Side-chain swaps in a nanobody directed at an Enterococcus hirae protein

A glutamate on a helix, flanked by a second glutamate and a pair of asparagines, marks the site studied here. The target is the toxin Cry1Ac domain D-VI-related protein of Enterococcus hirae, possibly a single domain of it, and the binder is a 126-residue nanobody. All structures and binding effects described here are computed, and none has been measured.

Target sequence: LESTNSVDSAVQNAVEAVEAVNNLFTDNTYTTLSPNTTTETIKEARTLILKAVGKCDIVHLSNLCKKAESLLALSVHL

Starting nanobody: QVQLVESGGGLVQAGGSLRLSCAASGRISSDYSFGWFRQAPGKEREIVGAISLFYDSTYYADSVRGRVTISRDYAQNTVYLQMNSLKPEDTAVYYCAAVQYRGIARLRRPEKADYWGQGTQVTVSS

Predicted starting complex, target first:
């Protein structure tokens, strides 16, 4: 049994997308960006969401990416 | 920043056991995850398993599941790979990798690792 079958790969893609989105923030309240969050890490998270189509809550995760973009833009203006 | 040094490789007979060590130095925090990878001659580097320091959780590839265990020593910033019931097909250079990331899924893609060790050779004879 290999982890490369289509079902296992799709589940793994969903886990990766959720982890990537969570790592944009310091915790799961999604109120503060991780110090490592950049436009590149947000773009990567959005790409991973697209790979997880059908296995993750795309709307919820995309909204969190939009929130991260807004927070990042605010920090640049400070 | 972070340096990784593997050790513990060598020659072992089939059915034997071996424990690899990955000593990490530099700035390590609980938001790091570590992975063990291997590369046999003529093959692409593949994941063996991973551990998330933040969640204290592990992942193992199907090819080694049930035969390997990843553990850590918080005091010495060392991650271990215990390998049992070794087979000739386990022969490879074994690498330790690290990423500053909460969770292990990123390490299933070796290009996402931030740091790599030099590798240690494991040879399993019949």
């Amino acid at each position: 049994l290999e982890s490369t079958n289509s079902v296992d790969s799709a589940v793994q893609n969903a886990v990766e997308a959720v982890e990537a989105v969570n790592n944009l923030f310091t915790d799961n309240t999604y109120t503060t960006l991780s110090p490592n969050t950049t436009t590149e890490t947000i773009k990567e998270a959005r790409t991973l969401i697209l790979k997880a189509v059908g296995k993750c809550d795309i709307v919820h995760l995309s909204n969190l990416c939009k929130k991260a973009e807004s927070l990042l833009a605010l920090s640049v203006h400070l | 920043q972070v340096q990784l040094v593997e050790s513990g490789g060598g020659l072992v007979q089939a059915g034997g056991s071996l424990r690899l060590s990955c000593a990490a130095s530099g700035r390590i925090s609980s938001d790091y995850s570590f992975g063990w990878f291997r590369q046999a001659p003529g093959k692409e580097r593949e994941i063996v398993g991973a551990i998330s320091l933040f969640y204290d959780s592990t992942y193992y590839a199907d090819s080694v599941r049930g035969r390997v265990t990843i553990s850590r020593d918080y005091a010495q910033n060392t991650v271990y790979l215990q390998m049992n019931s070794l087979k000739p097909e386990d022969t490879a250079v074994y690498y330790c990798a690290a990423v500053q990331y909460r969770g292990i899924a990123r390490l299933r893609r070796p290009e996402k690792a931030d740091y790599w060790g030099q590798g240690t050779q494991v040879t399993v004879s019949s």

Residues are numbered sequentially along each chain, not by an antibody scheme. The starting nanobody engages the target through its CDR3 loop. Its Tyr101, Arg102, Ile104 and Ala105 lie along the target stretch from Glu16 to Thr26, with the central glutamate at position 19. The binder's Arg109 forms a salt bridge with target Glu16, while its Arg106 and Lys112 pair with target Glu44. Each round makes one or more swaps in the incumbent, the best design so far, and is judged against it.

In round 1, p.Tyr101His makes the modelled interface deteriorate sharply. The binder's tyrosine rests against target Glu19 and Asn23 and hydrogen-bonds to the backbone of Ala20. With histidine, no reliable binding pose emerges. The smaller ring probably cannot supply the same surface and reach.

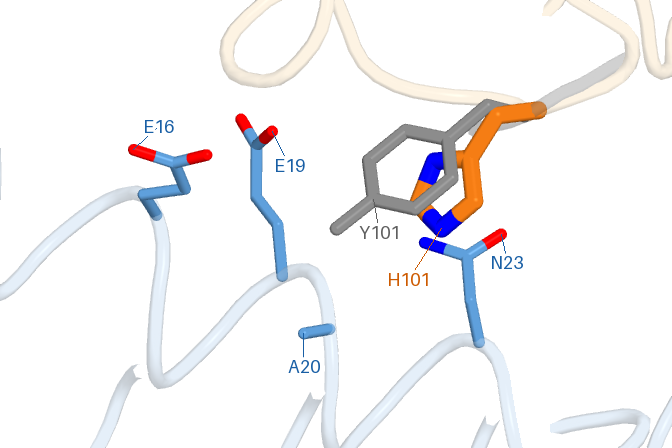
The p.Tyr101His variant overlaid on the earlier pose near Glu19, Ala20 and Asn23, with the old side chain gray, the new one orange and target residues blue. In every panel, a dashed line is a polar contact in that particular model; the discussion ignores those that don't recur across predictions.

Round 2 tests p.Lys112Arg, and the modelled interaction is essentially unchanged. Either CDR3 side chain forms a salt bridge with target Glu44, so the two positive groups appear interchangeable here. The incumbent keeps its lysine.

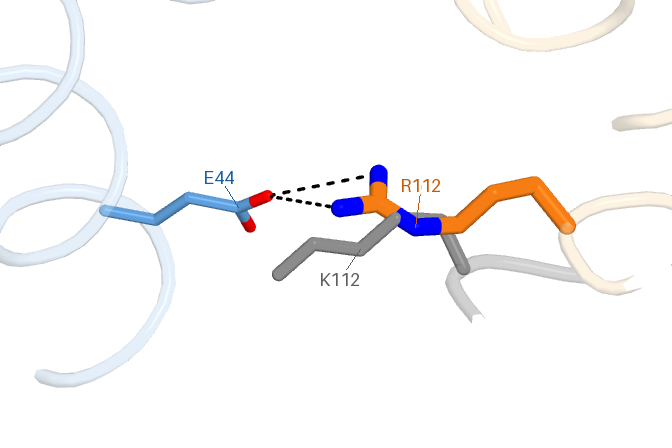
The p.Lys112Arg swap beside target Glu44.

With p.Arg102Thr in round 3, the modelled interaction gets much weaker. The binder's arginine hydrogen-bonds to the target backbone at Asn22, Phe25 and Thr26, where the helix gives way to a loop, and also packs against Asn23. Threonine is presumably too short to span these sites, and the variant cannot be placed with confidence.

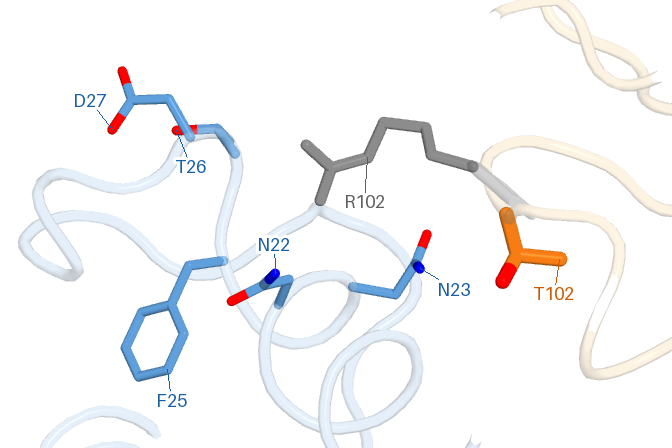
The p.Arg102Thr variant superposed on the earlier pose, with target Asn22, Asn23, Phe25 and Thr26.

Round 4 brings p.Ala105Ser, and the modelled interface improves. Like alanine, the CDR3 serine sits against target Glu16 and bonds to Glu19 through its backbone, but its hydroxyl adds a second hydrogen bond to Glu19. A small donor suits a carboxylate, which plausibly outweighs the loss of the neighbouring backbone bond from binder Ile104. This variant becomes the incumbent.

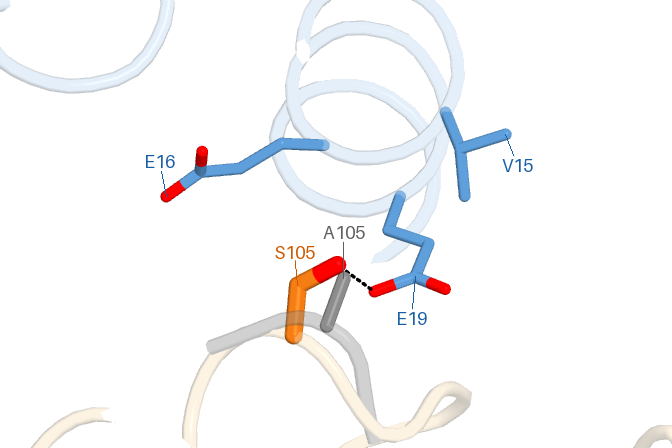
The p.Ala105Ser swap among target Val15, Glu16 and Glu19.

In round 5, p.Arg102Tyr + p.Arg106Gln leaves the modelled interaction far weaker. The pair removes both the arginine that bonds to the target backbone and one that bridges to Glu44, and no dependable pose results. Round 3 suggests that losing Arg102 could suffice, but the two effects cannot be separated.

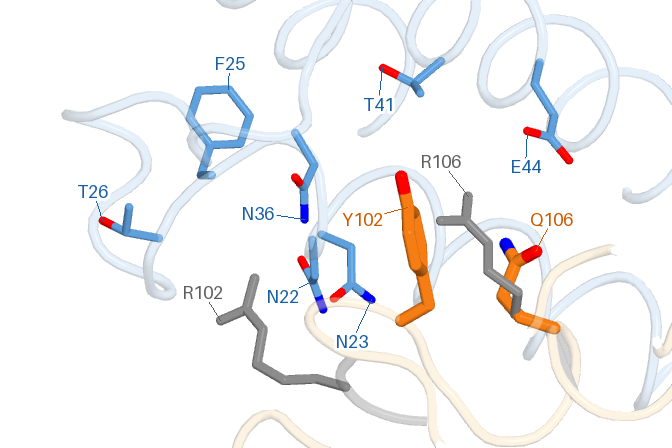
The p.Arg102Tyr + p.Arg106Gln variant set on the earlier pose, with target Asn22, Asn23, Phe25, Thr26 and Glu44.

After p.Arg109Lys in round 6, the modelled interface holds about level. The CDR3 arginine forms a salt bridge with target Glu16, whereas lysine keeps the charge but finds no lasting partner. That particular bridge therefore seems to contribute little. The incumbent stands.

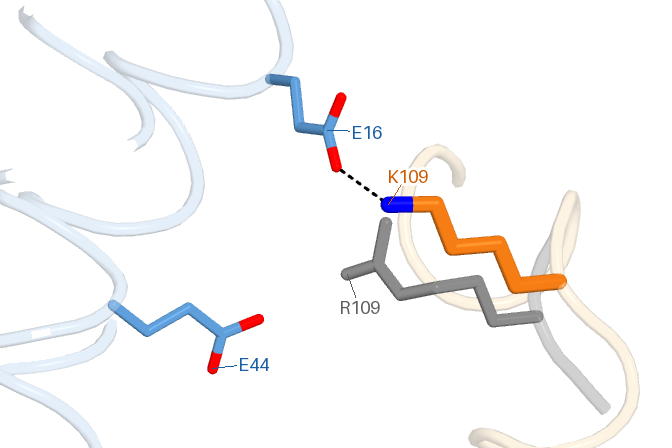
The p.Arg109Lys swap with target Glu16 and Glu44.

Round 7 combines p.Ser57Thr + p.Ser105Ala, and the modelled interface deteriorates. Binder position 57, in CDR2, has no persistent target contact with either residue. Returning to alanine at 105 removes the side-chain hydrogen bond to target Glu19, and the pose moves. This agrees with round 4, although the threonine may also play a part.

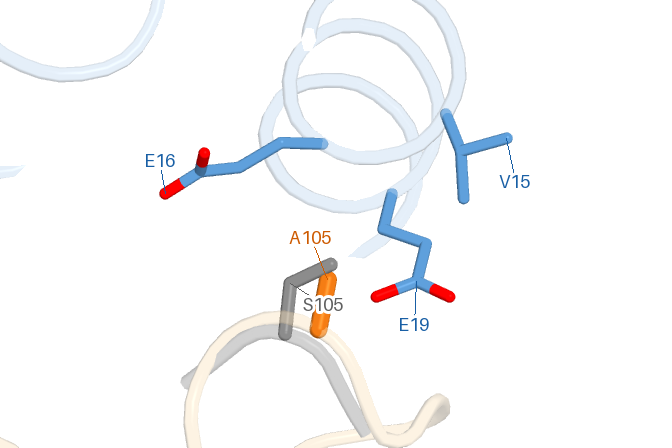
The p.Ser105Ala swap next to target Val15, Glu16 and Glu19.

With p.Phe54Ser + p.Tyr55Pro in round 8, the modelled interaction gets stronger. Of the two CDR2 aromatics, only Tyr55 grazes the target, at Asn22, and neither replacement makes steady contact. Elsewhere, binder Ile104 regains its backbone bond to target Glu19. The effect may be indirect, through the seating of CDR3, but the contacts do not establish this or single out either swap. Both pass into the new incumbent.

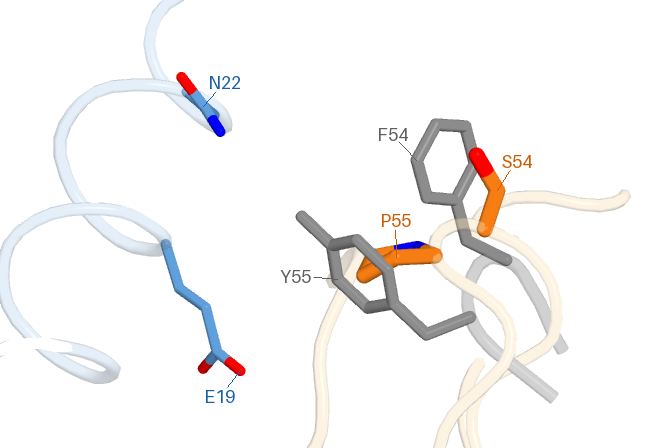
The p.Phe54Ser + p.Tyr55Pro swaps with target Glu19 and Asn22.

Round 9 introduces p.Ser105Arg, and the modelled interface deteriorates severely. The arginine spreads across target Gln12, Val15, Glu16 and Glu19 but forms no salt bridge and gives up serine's side-chain bond. The binder shifts, and its Arg109 parts from Glu16. Despite the acidic surroundings, this position apparently has too little room for a long cation.

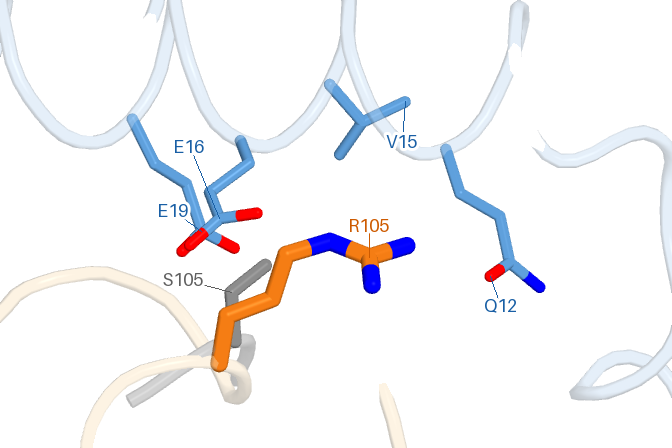
The p.Ser105Arg swap against target Gln12, Val15, Glu16 and Glu19.

In round 10, p.Tyr101Phe makes the modelled interaction much weaker. Only a hydroxyl is removed, yet the bond to the backbone of target Ala20 disappears, the pose changes, and the ring merely brushes Asn23. The hydroxyl likely holds the ring in its packing position.

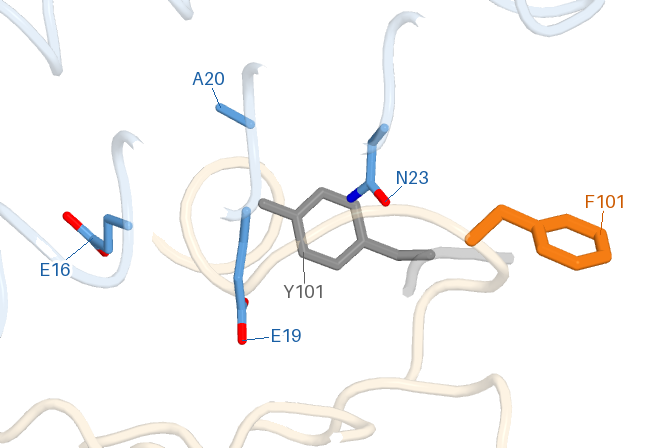
The p.Tyr101Phe swap near target Glu19, Ala20 and Asn23.

Round 11 tries p.Gly103Asp, and the modelled interface deteriorates markedly. The CDR3 glycine makes only glancing contact with target Glu19, and the aspartate variant yields no trustworthy pose. Repulsion between two nearby carboxylates is a reasonable explanation.

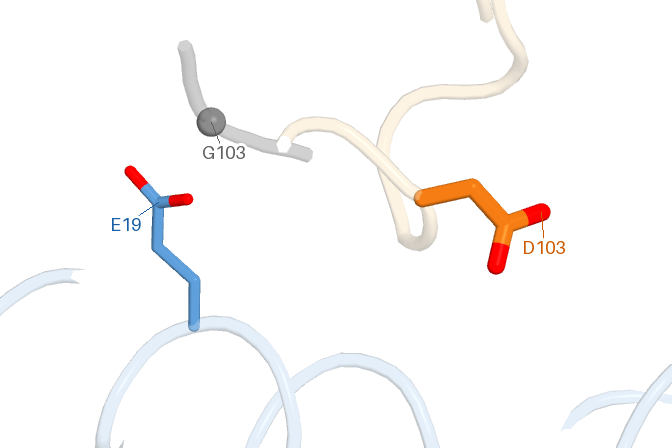
The p.Gly103Asp variant overlaid on the earlier pose beside target Glu19.

With p.Tyr59Asn + p.Gly103Phe in round 12, the modelled interaction stays about the same. CDR2 position 59 loses its faint touch on target Gln12, while Phe103 packs against Glu16, Glu19, Ala20 and Leu48 in a shifted pose. Binder Tyr101 trades its Glu19 packing and Ala20 bond for contact with Asn36, and Ser105 leaves Glu16. The binder's Arg106 now bridges to Glu16, and its Arg109 meets Gln12. Gains and losses seem to cancel, and neither swap is kept.

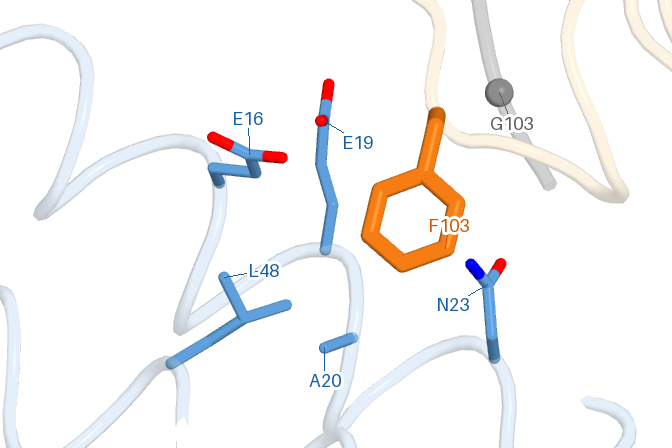
The p.Gly103Phe swap with target Glu16, Glu19, Ala20 and Leu48, the old binder superposed on the new pose.

Round 13 makes the swap p.Tyr101Glu, and the modelled interaction gets far weaker. The ring that covers target Glu19 and Asn23 gives way to a negative charge, and no convincing pose is found. Lost packing and repulsion from Glu19 may both contribute.

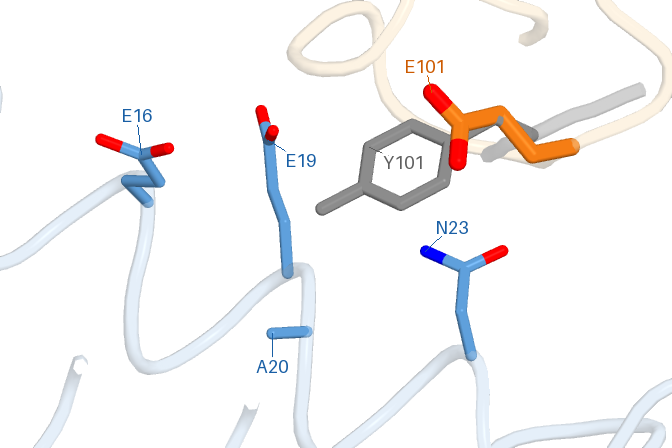
The p.Tyr101Glu variant placed on the earlier pose near target Glu16, Glu19, Ala20 and Asn23.

In round 14, p.Tyr101Leu causes a large deterioration of the modelled interface. Leucine is hydrophobic but has neither a flat ring nor a donor for the backbone of target Ala20. The pose is left unresolved, suggesting that nonpolar bulk alone cannot stand in for tyrosine.

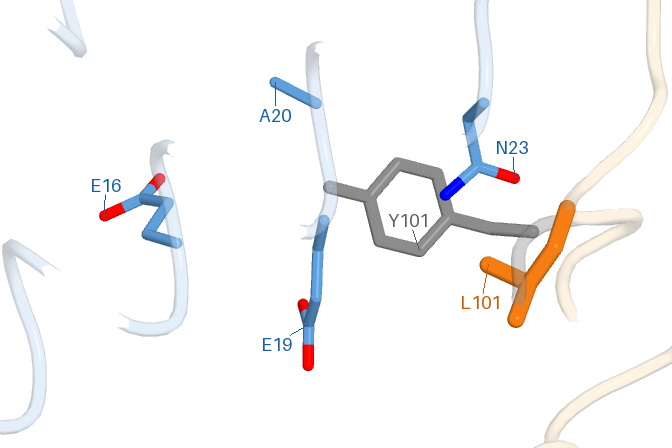
The p.Tyr101Leu variant overlaid on the earlier pose by target Glu19, Ala20 and Asn23.

Round 15 pairs p.Tyr101Glu + p.Gly103His, and the modelled interaction is much weaker. Both binder positions adjoin target Glu19 in the incumbent, and the variant has no well-defined pose. The glutamate alone does the same in round 13, so histidine offers no rescue and its own effect remains unknown.

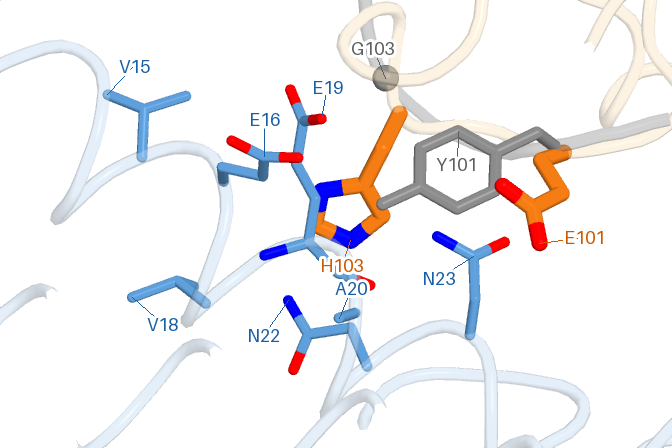
The p.Tyr101Glu + p.Gly103His variant set on the earlier pose, with target Glu19, Ala20, Asn22 and Asn23.

With p.Arg102Ile in round 16, the modelled interface deteriorates steeply. In the current incumbent, the arginine bonds to target Asn28 and the backbone of Asn22 and Phe25, besides its contacts with Asn23. Isoleucine's side chain can donate no hydrogen bonds, which probably explains why the variant gives no credible pose.

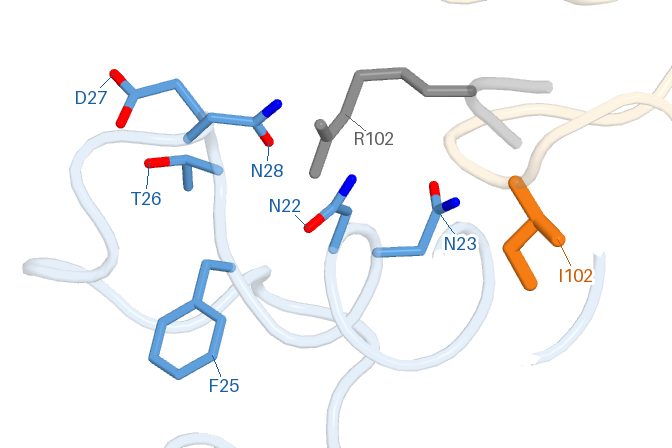
The p.Arg102Ile variant superposed on the earlier pose, with target Asn22, Asn23, Phe25 and Asn28.

Round 17 tests p.Ile104Tyr, and the modelled interaction gets stronger. The CDR3 isoleucine contributes only a backbone bond to target Glu19. Tyrosine retains it, packs against Gln12 and Val15, and hydrogen-bonds to Gln12, a combination that seems well suited to this partly polar, partly nonpolar patch. Binder Tyr59 also settles against Gln12, while binder Arg108 loses its hydrogen bond there. The variant takes over as incumbent.

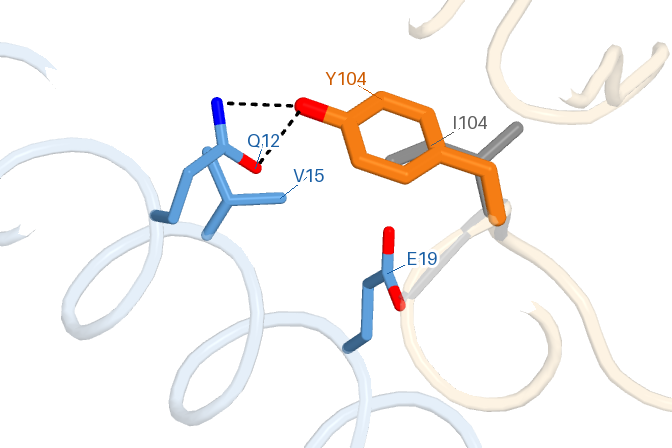
The p.Ile104Tyr swap with target Gln12, Val15 and Glu19.

In round 18, p.Tyr101Met + p.Ser105Gly makes the modelled interface deteriorate greatly. Methionine still packs against target Glu19 and Asn23 but lacks the Ala20 bond. Glycine bonds to Gln12 and Glu19 through its backbone, without serine's packing or hydroxyl. The pose shifts, costing the Tyr59 packing and Tyr104 hydrogen bond at target Gln12, though it also separates binder Asp62 from the like-charged target Asp8. Either swap could be responsible.

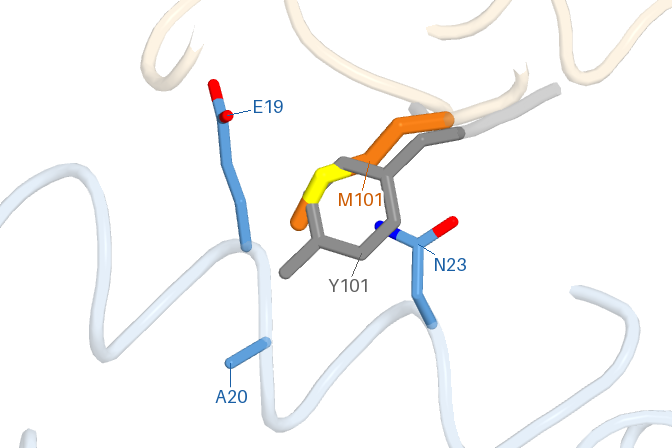
The p.Tyr101Met swap near target Glu19, Ala20 and Asn23.

Round 19 introduces p.Ser105Met, and the modelled interaction gets weaker. Methionine lies across target Gln12, Val15, Glu16 and Glu19 but has no hydroxyl to offer Glu19. Binder Tyr59 loses its packing on Gln12, Arg108 replaces Tyr104 as that residue's hydrogen-bond partner, and binder Asp62 moves away from target Asp8. As with arginine, the longer side chain appears to disturb its neighbours. The incumbent is retained.

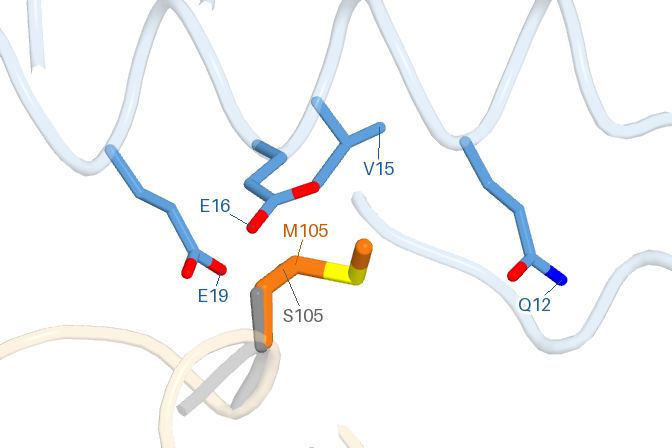
The p.Ser105Met swap across target Gln12, Val15, Glu16 and Glu19.

The best design overall is that of round 17, carrying p.Phe54Ser + p.Tyr55Pro + p.Ile104Tyr + p.Ala105Ser. Its modelled interaction is far stronger than that of the starting nanobody, although confidence in the predicted interface is only moderate.

Final nanobody: QVQLVESGGGLVQAGGSLRLSCAASGRISSDYSFGWFRQAPGKEREIVGAISLSPDSTYYADSVRGRVTISRDYAQNTVYLQMNSLKPEDTAVYYCAAVQYRGYSRLRRPEKADYWGQGTQVTVSS

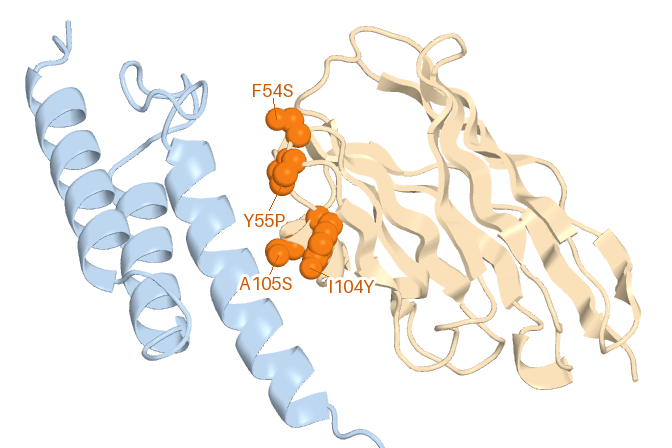
The whole final complex, with the target pale blue, the binder pale orange and the side chains that differ from the start as orange spheres.

For this target, the predictions favor a CDR3 that combines close packing with hydrogen bonds along the helix from Gln12 to Asn23 and into the following loop. Binder Tyr101 supplies a ring for target Glu19 and Asn23 and a hydroxyl for the Ala20 backbone, while binder Arg102 supplies a long side chain with several donors for the end of the helix. No tested replacement matches either. Position 104 favors tyrosine over isoleucine against target Gln12 and Val15, and position 105 favors a small donor, serine, for Glu19.

Elsewhere the predictions are more permissive. Lysine and arginine serve about equally at binder positions 109 and 112, and the CDR2 pair Ser54 and Pro55 is preferred to the original aromatics without contacting the target steadily. The changes to avoid are acidic residues at binder positions 101 and 103 beside target Glu19, long side chains at 105, and swaps that strip the hydrogen-bonding groups from Tyr101 or Arg102.